Nanobody design against a viral NADAR domain protein

The target is a NADAR domain-containing protein from a viral metagenome, possibly a single domain of it.

Target sequence: MAIAFSSKTEAYKEFSNFHPSPIVIDGISYRTVEHFFQSQKFPTSPELQAKIRDAPTPVGAKRMGKRPSPHFRADWDQVKEEIMLKGLKAKFQDPILAALLKSTGTAFLQEASPWDSYWGTGKGCGRNRMGILLMQVRTGLNV

Starting nanobody, numbered sequentially along the chain: DVQLVESGGGLVQPGGSLRLSCAASESITSGNILAWYRQGPGEQRELVAVIFGGDKTVYADSVKGRFTISRDNAKNMVYLLMSNLRPEDTAVYYCNRYRFGPWGQGTQVTVSS

None of these nanobodies has been made or assayed, so all structures and effects on binding are predictions.

The first variant carries V50→W in CDR2, where the valine rests against the target's helical residue I96. The mutation is expected to reduce affinity sharply, and no reliable complex is predicted. Tryptophan is probably too bulky for the space beside I96. The starting design remains the template, meaning the best design so far, on which the next variant is built.

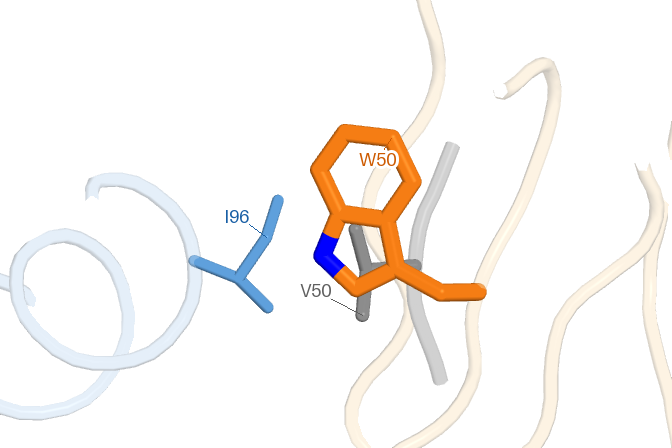
V50→W beside target I96, with the old side chain in gray, the new one in orange and the target in blue. Here and below, any dashes link polar atoms that lie close in one sampled model; only those that persist from model to model count as bonds in the text.

The next variant combines F52→M and V58→F, both in CDR2. F52 touches the target's E14, I96 and L100, and V58 touches its A99. Predicted affinity is about the same, so neither mutation is kept. The nanobody shifts, with M52 meeting target A99 and L100, and F58 meeting I96 and A99. Binder D1 gains a salt bridge to K13, and binder G31 a backbone hydrogen bond to Y12. However, binder E26 approaches the like-charged E10, and G53 loses its hydrogen bond to E14. These gains and losses may cancel.

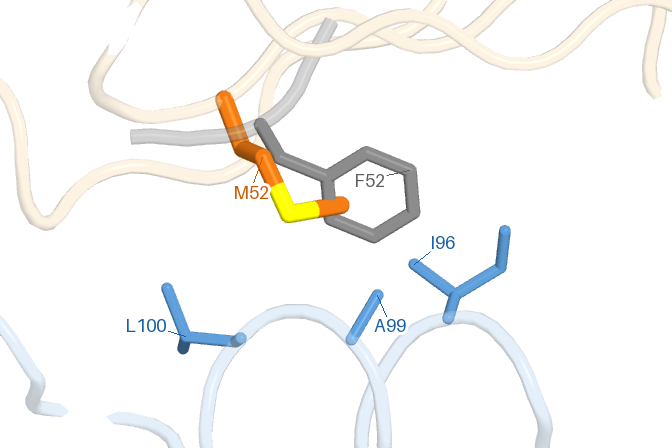
F52→M with target I96, A99 and L100, the old binder overlaid on the new pose.

I33→R in CDR1 is paired with R99→G in CDR3. The isoleucine lies against target E14 and the arginine against target P22. Together they are expected to hurt binding badly, leaving no dependable pose, and the template stays. Arginine could in principle pair with E14 but may fit poorly here, while glycine removes a side-chain contact and loosens the loop. Either could be responsible.

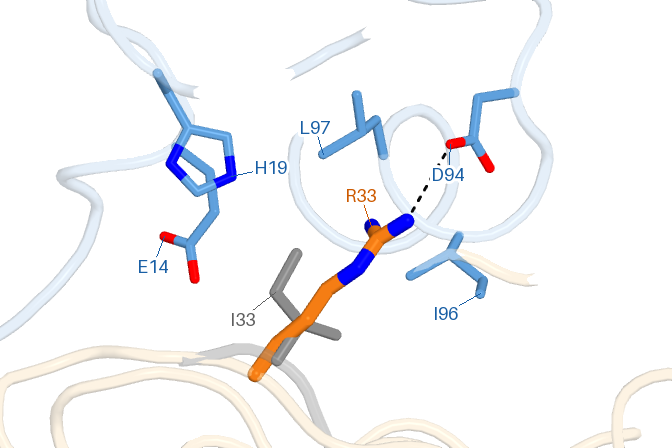
I33→R with target E14, H19, D94, I96 and L97.

Two neighbors in CDR2 change together in F52→E and G53→S. F52 contacts target E14, I96 and L100, while the backbone of G53 hydrogen-bonds to E14. A large loss of affinity is expected, and the pair is dropped. With no trustworthy complex to inspect, one plausible cause is the new carboxylate, placed near the acidic E14 and a hydrophobic surface. The serine's own effect cannot be separated out.

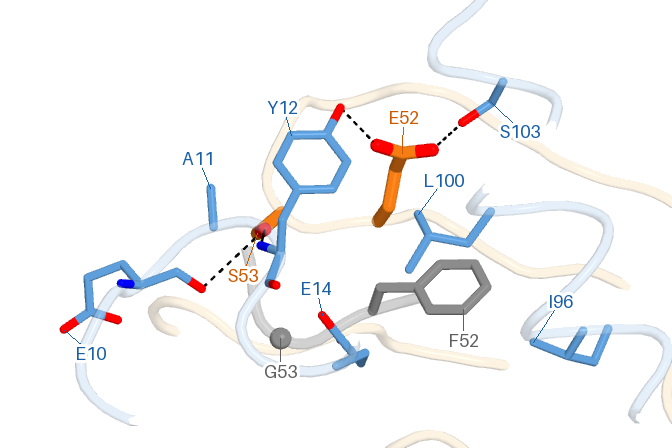
F52→E and G53→S among target E10, Y12, E14, I96 and L100.

Another variant has G31→A in CDR1 and F52→K. The glycine's backbone hydrogen-bonds to target K13, and the phenylalanine covers E14, I96 and L100. This combination is expected to reduce affinity greatly and is not retained. Its placement on the target is uncertain. Lysine may bring a charge where a nonpolar surface is needed, and alanine may restrict a backbone shape that glycine allows.

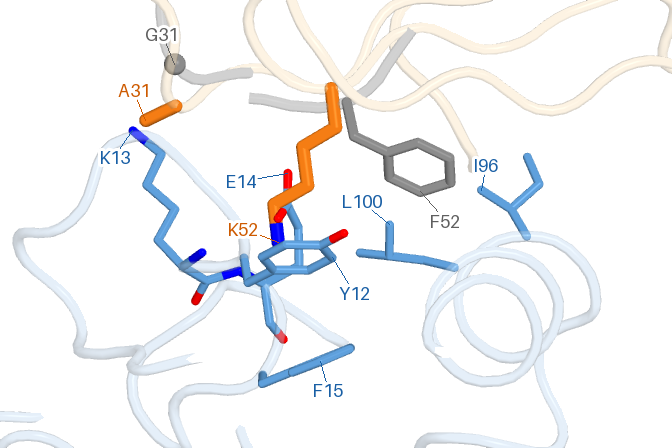
F52→K and G31→A near target K13, E14, I96 and L100, overlaid on the earlier design's pose.

F52→R changes only the ring that lies across target E14, I96 and L100. It is expected to hurt severely, again without a credible pose, so F52 stays. This single mutation suggests that a possible salt bridge to E14 cannot make up for losing hydrophobic contact with I96 and L100.

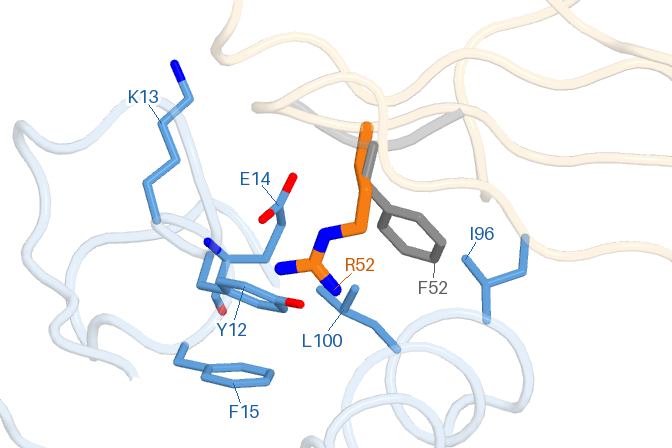
F52→R near target E14, I96 and L100, overlaid on the earlier design's pose.

I33→H and F52→I replace two residues that both touch target E14, with F52 also reaching I96 and L100. Affinity is expected to fall steeply, and the template is unchanged. No binding mode is predicted with confidence. Isoleucine at 52 is nonpolar, but its short, branched shape may not span the site as phenylalanine or methionine can. The more polar histidine at 33 could equally be at fault.

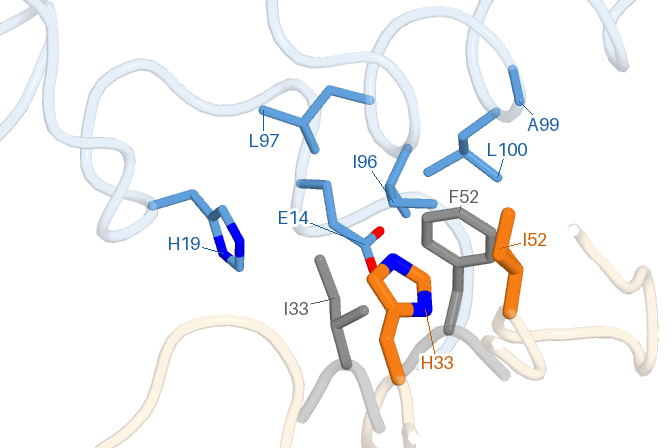
F52→I and I33→H with target E14, H19, I96, L97 and L100.

Y98→F removes a hydroxyl from CDR3. The tyrosine hydrogen-bonds to target D94 and leans against D94, I96 and L97. The mutation is expected to enhance affinity, and this variant becomes the template. F98 keeps the I96 and L97 contacts and adds H19 and S21, while binder R99 now also reaches P20. The hydrogen bond appears dispensable, and the ring may settle more easily between the target's loop and helix without it.

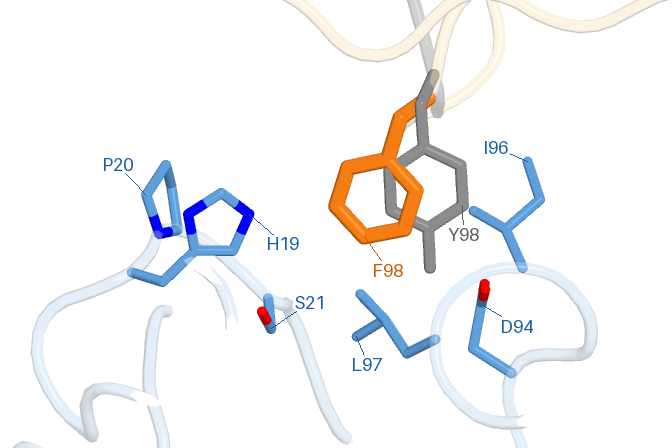
Y98→F with target H19, S21, D94, I96 and L97.

Next door in CDR3, R99→Y replaces an arginine that touches target P20 and P22. This is expected to hurt binding, so the arginine is retained. Y99 contacts P20, S21 and P22 and hydrogen-bonds to the backbone of P20 and S21, and binder G54 regains a backbone hydrogen bond to E10. The interface looks richer, so the contacts do not explain the loss.

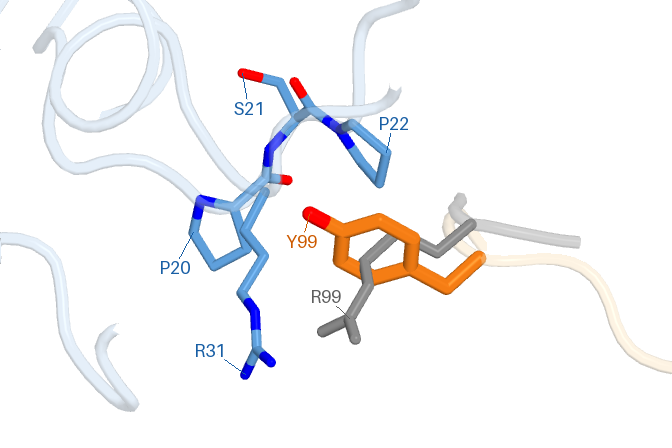
R99→Y with target P20, S21 and P22.

G53→S now appears alone, at the CDR2 glycine whose backbone bonds to target E14. It is expected to help, and it is carried forward. S53 keeps that bond, adds hydrogen bonds to E14 and to the backbone of Y12 and K13, and sits against K13. Binder G54 bonds to the E10 backbone and K56 meets Y12, though V50 loses touch with I96 and R99 with P20. A small hydroxyl seems well suited to the exposed polar groups where the target's loop enters a helix. This also points to glutamate as the likelier problem in the earlier F52→E pairing.

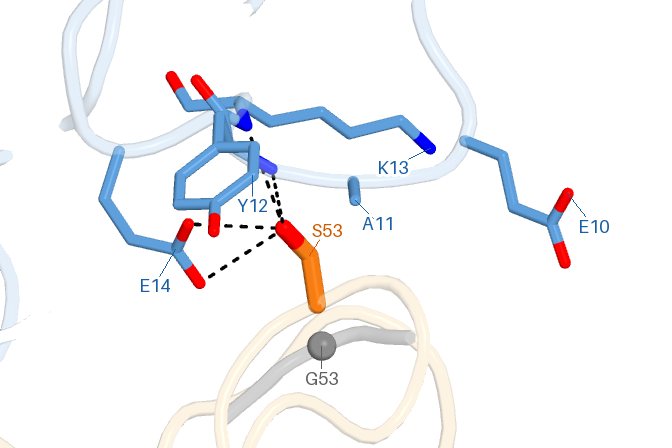
G53→S with target E10 through E14.

F52→Y and K56→I come together in CDR2. F52 lies across target E14, I96 and L100, and K56 touches A11 and Y12. The pair is expected to enhance affinity, and both mutations enter the template. Y52 preserves the ring's contacts and adds hydrogen bonds to the backbone of I96 and L100. I56 keeps A11 and Y12 and also reaches L100. The extra bonds and the added nonpolar contact are both plausible contributors, and neither mutation can be credited alone.

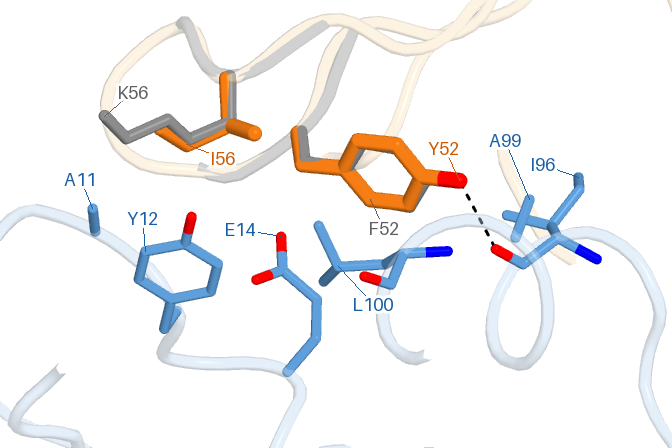
F52→Y and K56→I with target A11, Y12, E14, I96 and L100.

L34→F in CDR1 and F100→Y in CDR3 alter binder residues that have no lasting contact with the target. Little change in affinity is expected, and the template stays as it is. The new side chains do not engage the target either, which fits a neutral result.

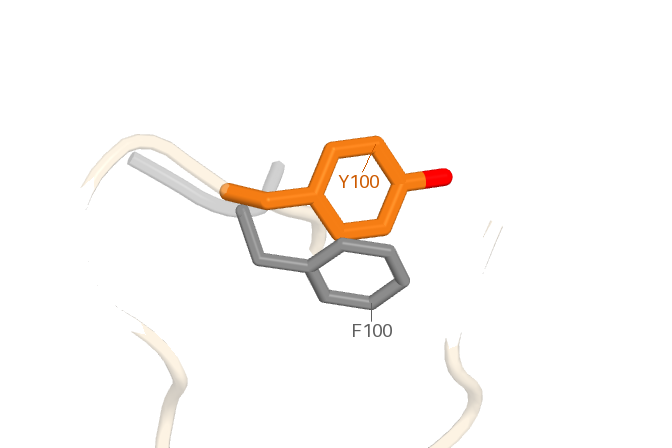
F100→Y in the binder, with no target residue close enough to show.

In the variant with Y52→D and I56→V, both CDR2 side chains get shorter. Y52 covers target E14, I96 and L100 and bonds to the helix backbone, while I56 touches A11, Y12 and L100. The expected result is a major reduction in affinity, and the variant is set aside. It has no reliable pose. Aspartate removes the ring and puts a negative charge near E14, in line with the other charged replacements at 52, although valine's shorter reach may contribute.

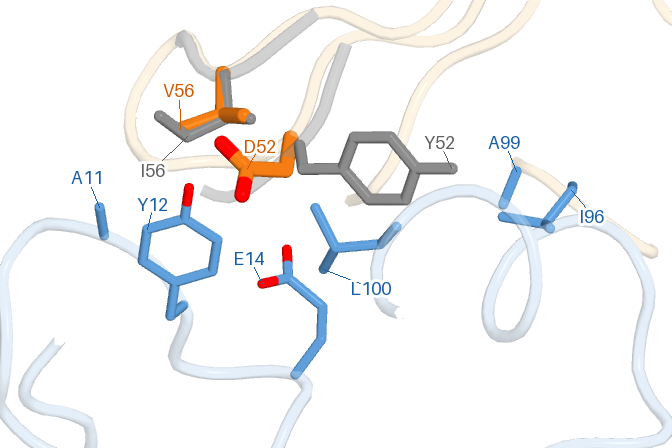
Y52→D and I56→V near target A11, Y12, E14, I96 and L100, overlaid on the earlier design's pose.

L34→F is next combined with F98→Y. L34 has no regular target partner, whereas F98 contacts H19, S21, D94, I96 and L97. Affinity is expected to stay roughly level, and neither mutation is adopted. Y98 holds those contacts except S21, without recovering its hydrogen bond to D94, and binder I33 loses a contact with I96. Either ring seems acceptable in this background, unless L34→F masks a cost of the tyrosine.

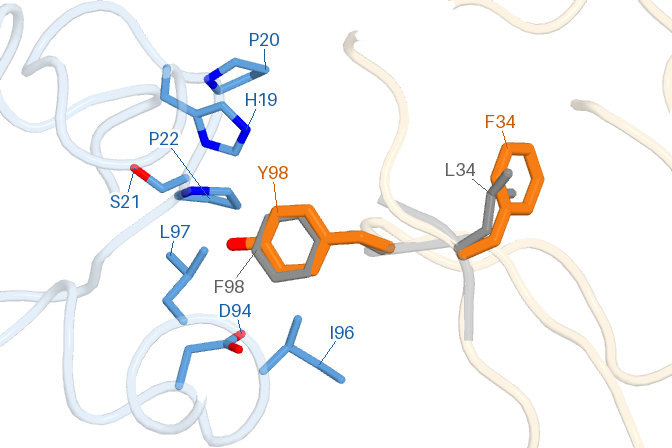
F98→Y and L34→F, with target H19, S21, D94, I96 and L97.

F98→L puts an aliphatic side chain in place of the ring that touches target H19, S21, D94, I96 and L97. It is expected to reduce affinity, so F98 remains. Leucine reaches only I96. Hydrophobicity alone appears insufficient here, since an aromatic ring spans the gap from the H19 loop to the I96 helix and leucine does not.

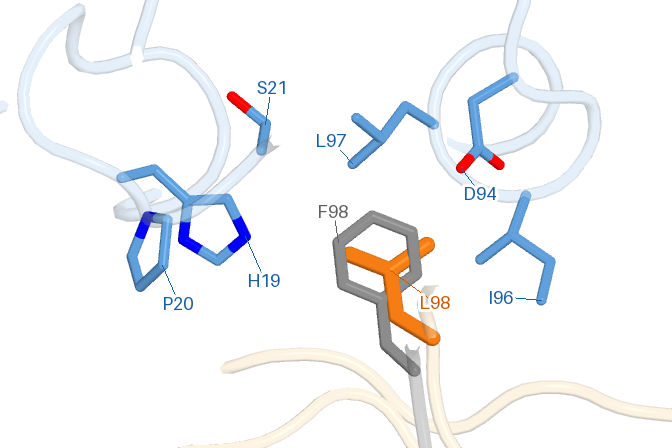
F98→L with target H19, S21, D94, I96 and L97.

Another variant joins L34→F with G101→A in CDR3. Neither original residue is in consistent contact with the target. The combination is expected to help binding and becomes the new template. F34 and A101 also make no lasting target contact, so the interface offers no explanation. Better internal packing or a stiffer CDR3 is possible. The other variants containing L34→F are neutral, which hints at a role for alanine, but neither mutation is examined alone.

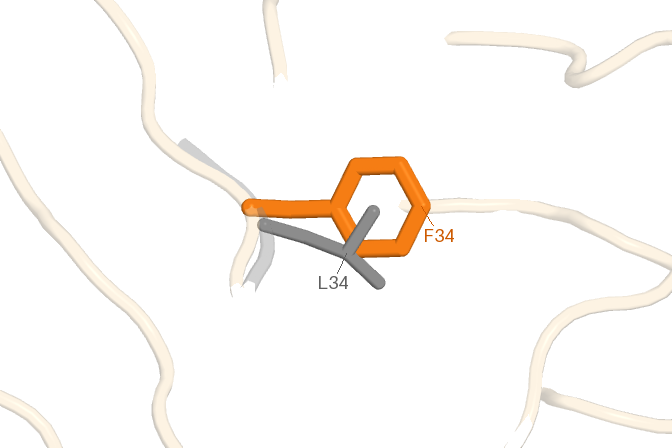
L34→F in the binder, with no target residue near enough to draw.

I33→Y and V50→L enlarge the binder residues that touch target E14 and I96, respectively. They are expected to hurt binding heavily and are not kept. The complex can no longer be modelled convincingly. Crowding is a reasonable guess, consistent with V50→W and the other larger replacements at 33, but the blame cannot be divided.

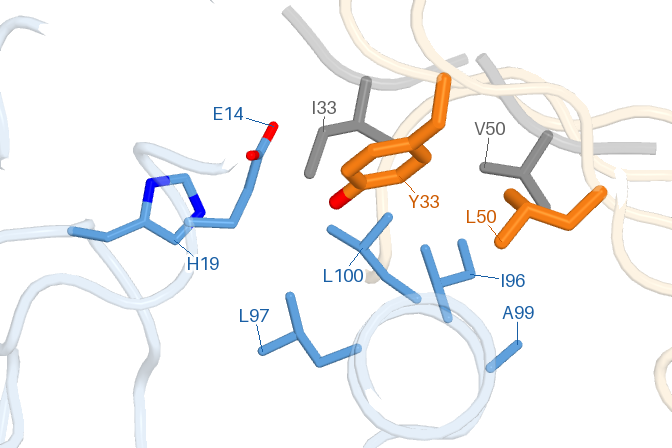
I33→Y and V50→L with target E14, H19, I96, L97 and L100.

V50→L is also paired with S53→I. V50 contacts target I96, and S53 hydrogen-bonds to Y12, K13 and E14. A steep drop in affinity is expected, with no well-defined pose, so the template holds. Isoleucine cannot make serine's side-chain hydrogen bonds and adds bulk close to the target's backbone. Leucine at 50 may also crowd I96.

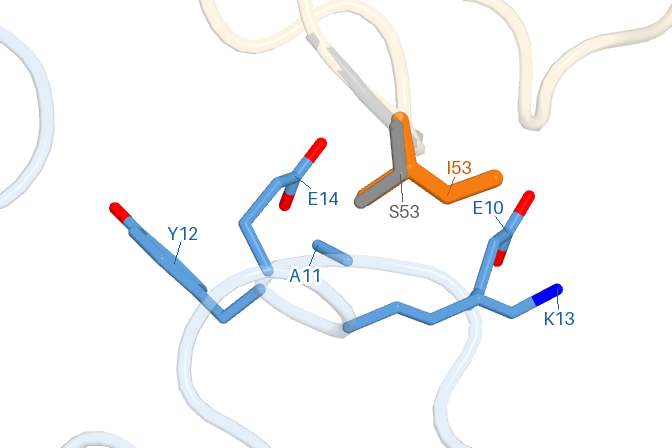
S53→I near target E10 through E14, overlaid on the earlier design's pose.

The best design overall carries L34→F, F52→Y, G53→S, K56→I, Y98→F and G101→A. It has a confidently modelled interface and is expected to enhance affinity greatly over the starting nanobody.

Final sequence: DVQLVESGGGLVQPGGSLRLSCAASESITSGNIFAWYRQGPGEQRELVAVIYSGDITVYADSVKGRFTISRDNAKNMVYLLMSNLRPEDTAVYYCNRFRFAPWGQGTQVTVSS

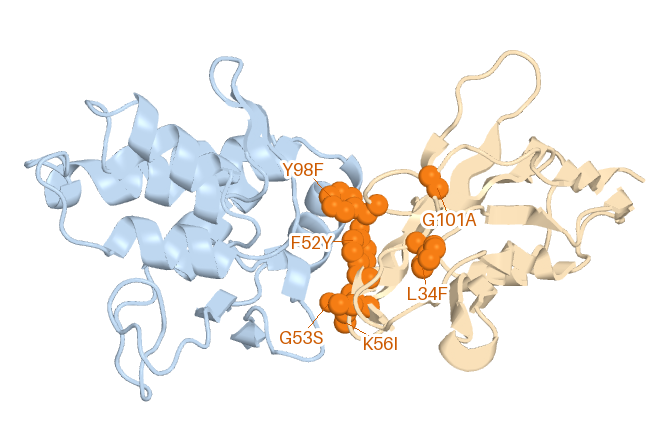
The whole final complex, with the target in pale blue, the binder in pale orange and the side chains that differ from the start as orange spheres.

For this target, the predictions favor a binder that covers the hydrophobic helix face at I96, L97 and L100 while hydrogen-bonding to the stretch from E10 to E14. Aromatic residues at binder positions 52 and 98 anchor the hydrophobic contact. Tyrosine at 52 can also bond to the helix backbone, and phenylalanine at 98 bridges to target H19 and S21, with tyrosine a possible substitute. Position 53 favors a small hydrogen-bonding serine, beside the backbone bond from binder G54 to target E10. Compact nonpolar residues complete the surface, with binder I33 against E14, L47 and V50 against I96, and I56 against A11, Y12 and L100. Arginine is preferred to tyrosine at binder position 99, next to target P22. F34 and A101 are favored as a pair, though they lie outside the interface.

The predictions argue against charge at binder position 52, extra bulk at 50 and a smaller aliphatic residue at 98. Larger residues at 33 and isoleucine at 53 also look unfavorable, although they appear only alongside other mutations. Additional hydrogen bonds do not by themselves ensure better predicted affinity, as R99→Y shows.